# Designing a nanobody against a polyhydroxyalkanoic acid system protein

The target is a polyhydroxyalkanoic acid system protein from Bdellovibrionales.

Target sequence: MPKFTIDHSSNHSAEEAYKKIKEFLSNDQDIRRFDPKIQCSFDDSAKCANLKGSQFKADMAVAAAGAGSKVSVTVDLPLMLTPFKGKVTETLQRKLAKYLG

Starting nanobody, numbered sequentially: QVQLQESGGGLVQAGGSLRLSCTTSGFISSDAVISWFRQAPGEEREFVGAIRWSDGTTDYADSVEGRFTISRDNAKNTFYLQMNSLKTEDTAVYYCARFEPDYRGNLRWEELAVWGQGTQVTVSS

A model of the two together, with the target as the first chain:
């Protein structure tokens, strides 16, 4: 089952980046429109999140990197959605830049 | 215009086997994935399995893995779902769907595919 990871470097501290990413995952309407059954769970102490949709899964983690942070999103994209991997990657990169920039 | 036609449904005893076919029209891109879904009365449509057109890579739902096999015949633009060791819980309308990368829009995931009309499978005890 194909998985891929998108990394995003941020000048925000790990704590600040996690708060922004939690806001993104909690409120983004494009994700909810695509899969209305999406569920998010958060581990604030570990600064990570898990998303479960009807057809896909994703994990996100925030780690300190110098004075800033690194956000890693790992997507478990089912075979039937692999034709859209490029669009998914582009959309995630744009969203991460929006919420962390 | 892309069209899909399922066939091979019917009544079968529990423990038995059945083979479904899905024939598709038109050019099939190398990135295309053909998938089988099923829907029981009162339930939502459920993923069964998928096969990539170009290389035959397959994936299956946990509930059917080891019992169902997807295959293809590229010369006939036809895909098969071989269902073995059938259980009454496998009773459903089975749909094939064609997912291709030329689709665009911010839509629900179901709208990324062209769907067939469905074929009924009934497993009796």
């Amino acid at each position: 089952m194909p998985k891929f990871t998108i990394d995003h470097s941020s000048n925000h501290s790990a704590e600040e980046a996690y708060k922004k990413i939690k806001e993104f995952l909690s409120n983004d309407q494009d994700i909810r429109r695509f899969d209305p059954k999406i569920q998010c769970s958060f581990d604030d102490s570990a600064k990570c999140a898990n998303l479960k949709g009807s057809q896909f899964k994703a994990d996100m983690a925030v780690a300190a990197a110098g004075a800033g942070s690194k956000v890693s999103v790992t997507v478990d994209l089912p075979l039937m959605l692999t034709p859209f991997k490029g669009k998914v990657t582009e959309t995630l990169q744009r969203k991460l830049a929006k919420y962390l920039g | 215009q892309v069209q899909l036609q399922e066939s091979g449904g019917g009544l079968v005893q529990a423990g038995g086997s059945l083979r479904l076919s899905c024939t598709t029209s038109g050019f099939i891109s190398s990135d295309a994935v053909i998938s089988w879904f099923r829907q029981a009365p009162g339930e939502e449509r459920e993923f069964v399995g998928a096969i990539r057109w170009s290389d035959g890579t397959t994936d299956y739902a946990d509930s059917v893995e080891g019992r169902f096999t997807i295959s293809r015949d590229n010369a006939k633009n036809t895909f098969y779902l071989q269902m073995n060791s059938l259980k009454t819980e496998d009773t459903a309308v089975y749909y094939c769907a064609r997912f291709e990368p030329d689709y665009r829009g911010n839509l629900r995931w179901e709208e990324l595919a062209v769907w067939g009309q469905g074929t009924q499978v009934t497993v009796s005890s």

All structures here are computed, so every effect on binding is a prediction rather than a measurement.

1. Problem: What happens to affinity when Ala50Ile and Phe99Ile enter the starting binder, our first template? Solution: Predicted affinity falls. In the template, Ala50 meets target Leu79, while Phe99 in CDR3 rests against target Met80, Leu81 and Phe84. The mutant cannot be placed reliably, but isoleucine may cover this hydrophobic patch less well than a ring.

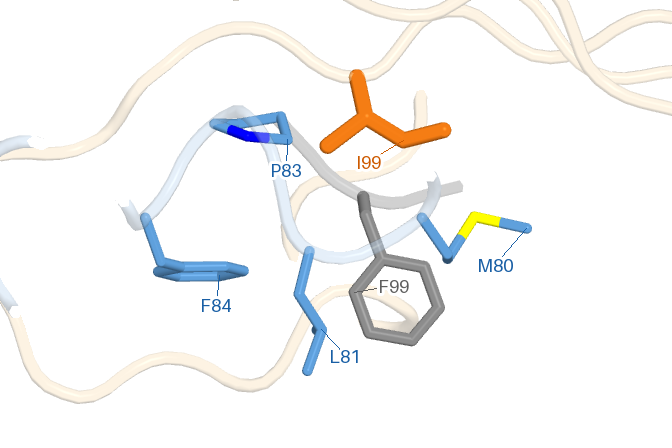
Phe99Ile, with the old side chain gray, the new one orange, and target Met80, Leu81, Pro83 and Phe84 blue. Each close-up shows one of several predicted models, with close polar atoms joined by dashes; the discussion ignores those that don't recur across predictions.

2. Problem: Does the Phe99Arg/Leu112Tyr mutant show enhanced affinity over the template? Solution: No, predicted affinity is greatly diminished. Both original residues touch target Phe84, and binder Leu112 also reaches target Phe34. The new contacts are uncertain, though burying a charge and a hydroxyl among oily side chains could be costly.

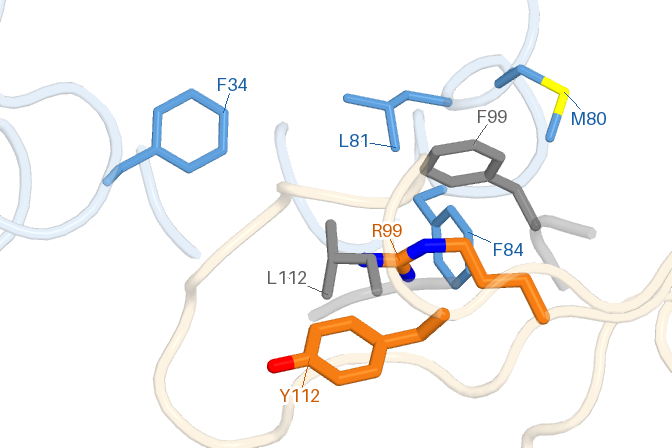
Phe99Arg and Leu112Tyr beside target Phe34, Met80, Leu81 and Phe84.

3. Problem: Do Arg52Phe and Asp59Tyr leave binding unchanged? Solution: No, modelled binding drops sharply. In the template's CDR2, Asp59 lies against target Leu79, and Arg52 grazes target Leu79 and Thr82. Two rings might crowd this spot, but no dependable arrangement emerges to confirm it.

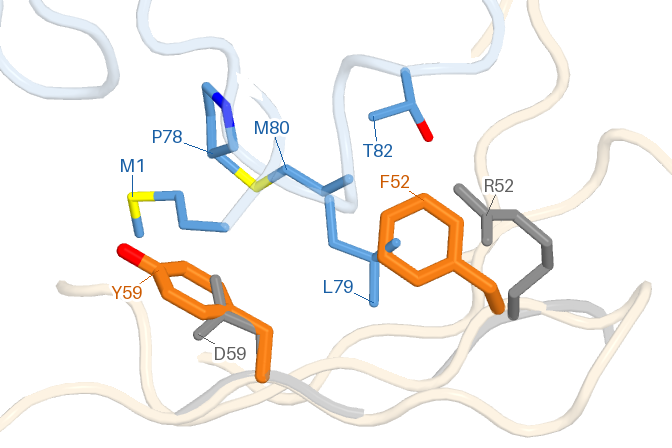
Arg52Phe and Asp59Tyr overlaid on the template's pose, with target Leu79, Met80 and Thr82.

4. Problem: What happens to binding in the Ile51Lys/Asp59Leu mutant? Solution: It likely goes down a long way. Binder Ile51 only brushes target Leu79, which Asp59 contacts more fully. Leucine looks like a natural partner for leucine, yet the mutant's position is unresolved, and the contacts do not explain the loss.

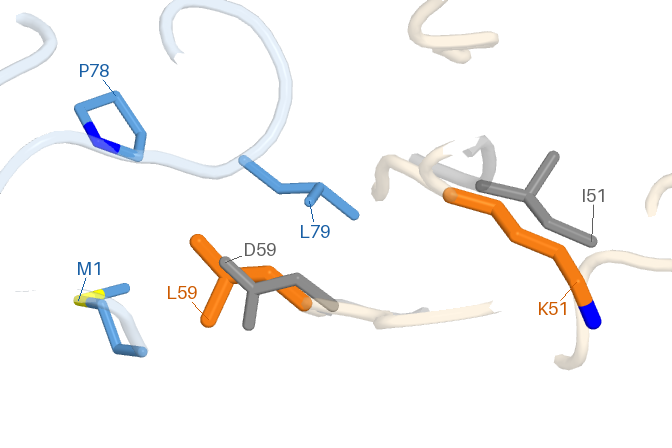
Ile51Lys and Asp59Leu overlaid on the template's pose, with target Met1, Pro78 and Leu79.

5. Problem: Would you expect Val33Met and Trp109Lys to destabilise the complex? Solution: Yes, it is likely much less stable. Val33 in CDR1 touches target Leu79, Met80 and Pro83. Trp109 in CDR3 nestles against target Phe34, Gln55 and Met80, with hydrogen bonds to Ser54 and the Phe34 backbone. The new geometry is uncertain, but lysine probably cannot replace that broad ring.

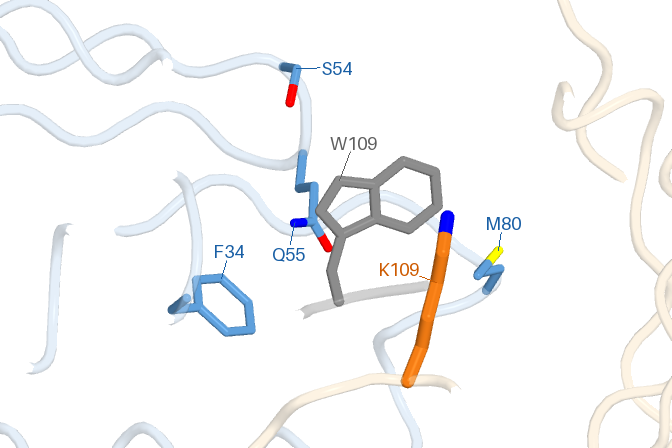
Trp109Lys among target Phe34, Ser54, Gln55 and Met80.

6. Problem: How does affinity respond to Ala50Ile with Asn106Gly? Solution: It is predicted to fall. The template's Ala50 sits against target Leu79, while Asn106 in CDR3 skims target Arg33. With no trustworthy placement, crowding by isoleucine and loop loosening by glycine are only possibilities.

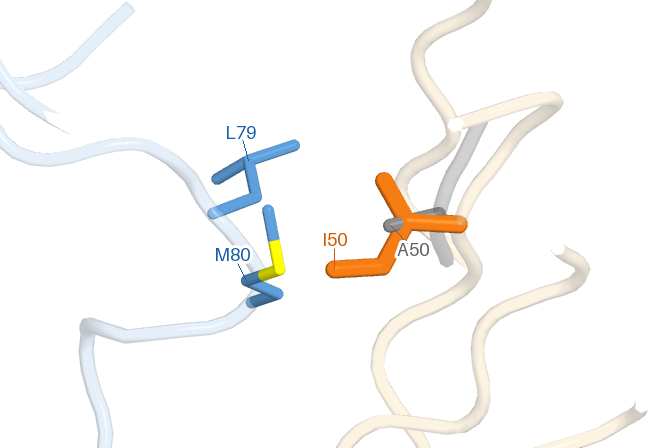
Ala50Ile next to target Leu79 and Met80.

7. Problem: Do Thr57Tyr and Leu107Tyr enhance affinity over the template? Solution: No, computed affinity is much diminished. Binder Thr57 and Leu107 make only glancing contact with target Leu79 and Phe34, respectively. Larger rings could in principle fill those gaps, but the mutant finds no convincing fit, and the cause is unclear.

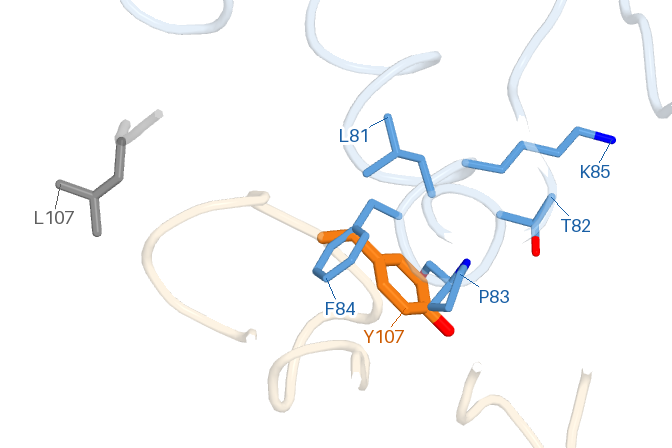
Leu107Tyr overlaid on the template's pose, with target Leu81 through Lys85.

8. Problem: Is binding unchanged by Arg52Glu and Phe99Asn? Solution: No, predicted binding goes down steeply. One change reverses a charge near target Leu79 and Thr82, and the other removes the ring covering target Met80, Leu81 and Phe84. The new contacts are unknown, but small, polar asparagine seems poorly suited to that patch.

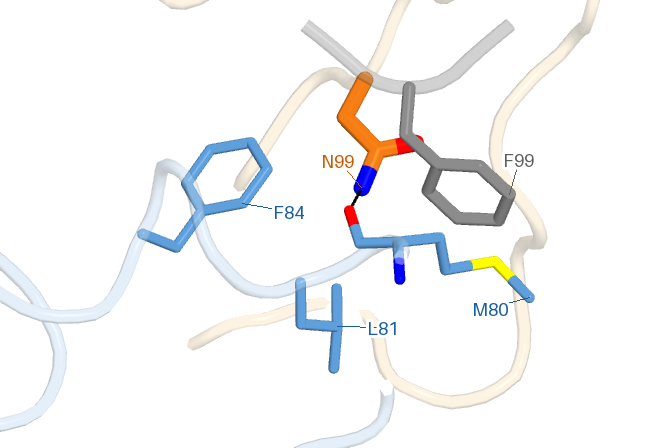
Phe99Asn with target Met80, Leu81 and Phe84.

9. Problem: What happens to binding in the Val33Met/Arg108Tyr mutant? Solution: It likely goes down. The template's compact Val33 fits against target Leu79, Met80 and Pro83, and its Arg108 leans on target Pro36. Methionine may be too long here, although the modelled complex is too uncertain to tell.

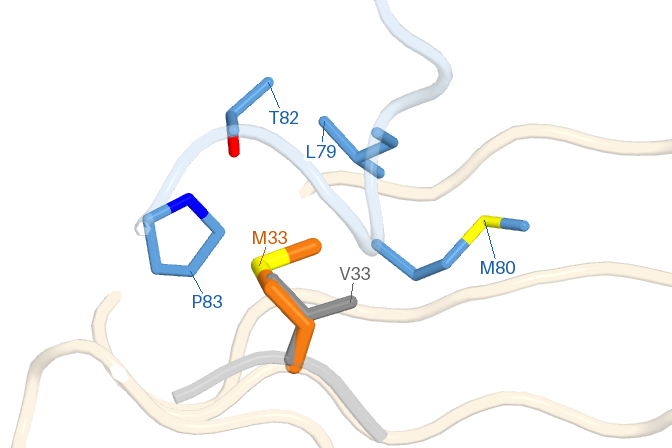
Val33Met beside target Leu79, Met80, Thr82 and Pro83.

10. Problem: Would you expect Phe99Leu and Arg108Phe to destabilise the complex? Solution: Yes, it is likely destabilised. Binder Leu99 keeps target Phe84 but loses Met80 and Leu81, and binder Leu112 slips off target Phe34. The new Phe108 retains target Pro36 and adds a backbone hydrogen bond to target Arg33, while binder Arg52 settles against target Leu79. These gains apparently cannot offset the thinner hydrophobic coverage.

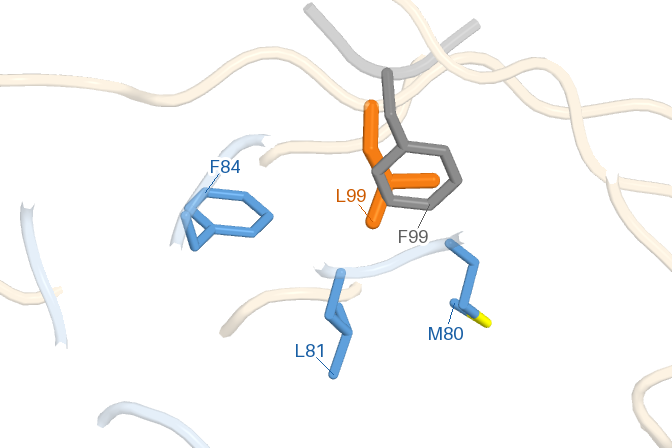
Phe99Leu with target Met80, Leu81 and Phe84.

11. Problem: What happens to affinity when Ala50Val and Leu112Phe are introduced? Solution: Predicted affinity falls. Binder Ala50 adjoins target Leu79, and binder Leu112 meets target Phe34 and Phe84. Both replacements stay hydrophobic but grow, which suggests limited room, though their contacts cannot be assigned reliably.

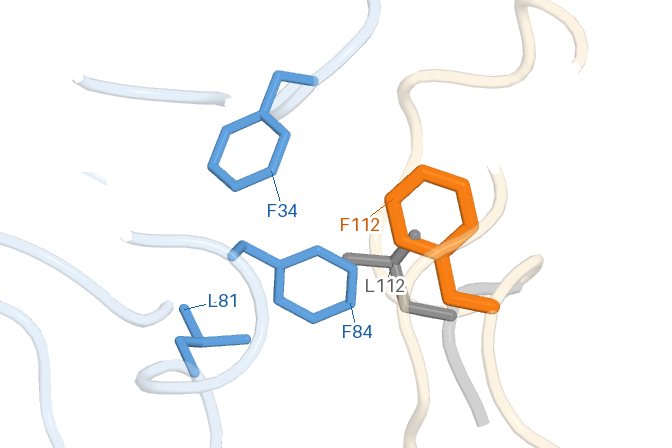
Leu112Phe near target Phe34, Leu81 and Phe84.

12. Problem: Does the Leu107Tyr/Leu112Tyr mutant show enhanced affinity? Solution: No, expected affinity is greatly diminished, so the starting design remains the template. Its Leu107 grazes target Phe34, while its Leu112 engages target Phe34 and Phe84. No clear binding mode emerges, perhaps because tyrosine is too bulky or polar here.

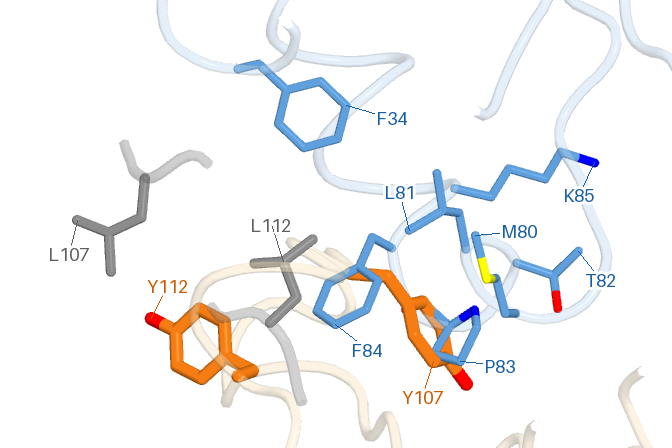
Leu107Tyr and Leu112Tyr overlaid on the template's pose, with target Phe34 and Met80 through Lys85.

13. Problem: Do Glu100Asp and Tyr103Trp leave binding unchanged? Solution: No, predicted binding goes up, and both CDR3 changes enter the template. Tyr103 has no consistent partner, whereas Trp103 reaches target Phe34, Phe84 and Lys87. Binder residue 100 only skims target Pro83 and Phe84 in either form. The larger ring plausibly helps by bridging two aromatic residues, but neither change is tested alone.

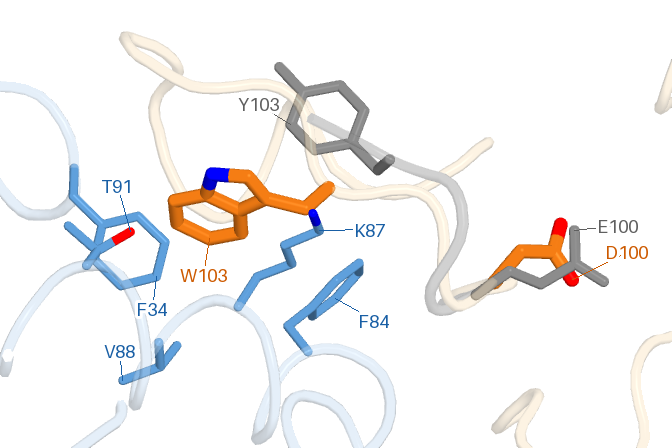
Glu100Asp and Tyr103Trp, with the old binder overlaid on the new pose, near target Phe34, Phe84 and Lys87.

14. Problem: What happens to binding with Asp102Gly and Asn106Pro? Solution: It likely stays put, and neither change is kept. Before and after, binder residue 102 just brushes target Phe84, and residue 106 does the same to target Asp30 and Arg33. Such peripheral contact may explain the tolerance.

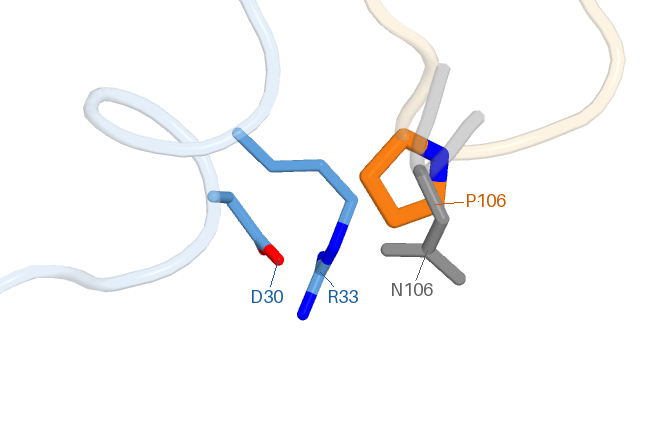
Asn106Pro beside target Asp30 and Arg33.

15. Problem: Would you expect Arg108Phe and Leu112Arg to destabilise the complex? Solution: Yes, it is likely destabilised severely. Binder residue 108 keeps target Pro36, and binder Trp109 gains target Leu81. The new Arg112, however, loses target Phe34 and retains only Phe84. A charged group probably suits these two rings less well than leucine does.

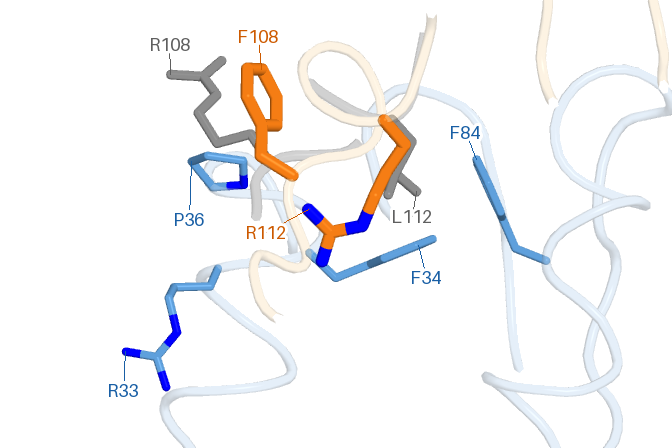
Arg108Phe and Leu112Arg with target Arg33, Phe34, Pro36 and Phe84.

16. Problem: What do Ser35Asn and Pro101Leu do to affinity? Solution: Computed affinity falls. Asn35 in CDR1 makes fuller contact with target Met80 than serine does, but the binder's Leu101 gives up proline's contact with target Pro83 and scarcely reaches Phe84. Losing the rigid proline may also reshape CDR3.

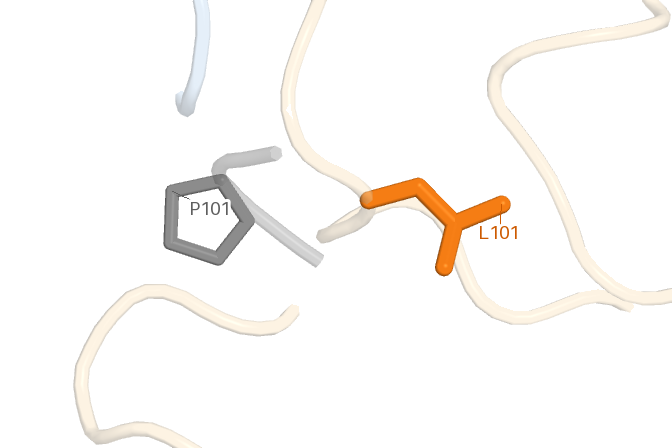
Pro101Leu, with the old binder overlaid on the new pose and no target residue near enough to draw.

17. Problem: Does the Arg52Gln/Asp59Tyr mutant show enhanced affinity over the template? Solution: No, predicted affinity is far lower. Both original residues border target Leu79, Arg52 only lightly, and the mutant cannot be positioned with confidence. This echoes mutant 3, but both alter positions 52 and 59 together, so their effects cannot be separated.

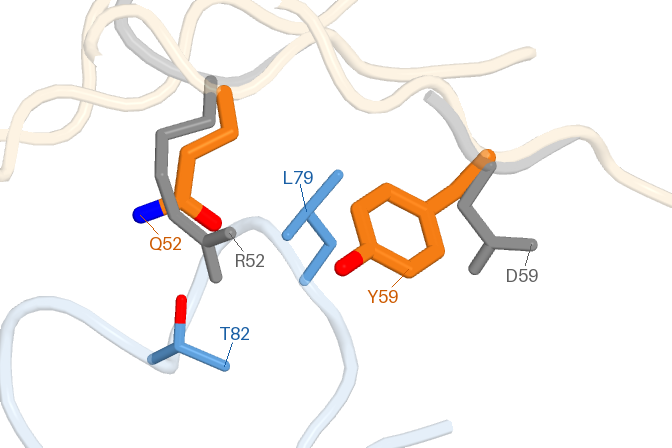
Arg52Gln and Asp59Tyr overlaid on the template's pose, with target Leu79 and Thr82.

18. Problem: Do Ile51Arg and Phe99Trp leave binding unchanged? Solution: No, modelled binding goes up, and both changes are kept. Trp99 preserves the contacts with target Met80, Leu81 and Phe84, while binder residue 51 still only grazes target Leu79. Elsewhere, binder Thr57 closes onto target Leu79, binder Asn106 hydrogen-bonds to target Arg33, and binder Trp109 trades its hydrogen bond with target Ser54 for close packing. The broader ring may subtly reseat the binder, though Arg51 could also contribute.

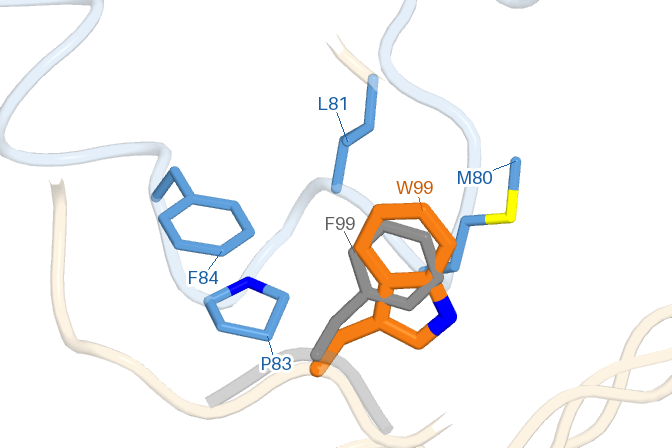
Phe99Trp with target Met80, Leu81, Pro83 and Phe84.

The best design is mutant 18, carrying Ile51Arg, Phe99Trp, Glu100Asp and Tyr103Trp. It is predicted to bind far better than the start, with moderate confidence in its interface.

Final sequence: QVQLQESGGGLVQAGGSLRLSCTTSGFISSDAVISWFRQAPGEEREFVGARRWSDGTTDYADSVEGRFTISRDNAKNTFYLQMNSLKTEDTAVYYCARWDPDWRGNLRWEELAVWGQGTQVTVSS

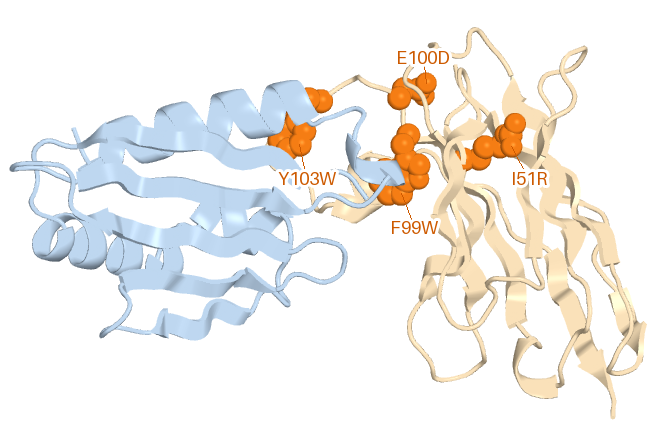
The whole final complex, with the target pale blue, the binder pale orange, and side chains that differ from the start as orange spheres.

What does this target want? The predictions favor broad hydrophobic coverage of its Phe34 and its helical stretch from Leu79 into the loop at Phe84. The binder's CDR3 supplies much of this through large aromatic rings at 99, 103 and 109, supported by proline at 101 and leucine at 112. Framework Phe37 and Phe47 cover target Met80, while the binder's compact Val33 and Ala50 meet target Leu79.

Around that core, the favored design keeps polar residues. Binder Glu44 forms a salt bridge with target Lys37, and binder Arg52 and Asn106 hydrogen-bond to target Thr82 and Arg33, respectively. Binder Thr57 and Asp59 flank target Leu79, and binder Arg108 rests on target Pro36.

Because every mutant pairs two changes, advice on single positions remains an inference. The predictions argue against removing the binder's rings at 99, 101 or 109, enlarging 33 or 50, placing tyrosine at 57 or 107, or replacing Arg52, Asp59, Arg108 or Leu112. They favor added aromatic bulk specifically at 99 and 103, where tryptophan faces the hydrophobic surface around target Phe84.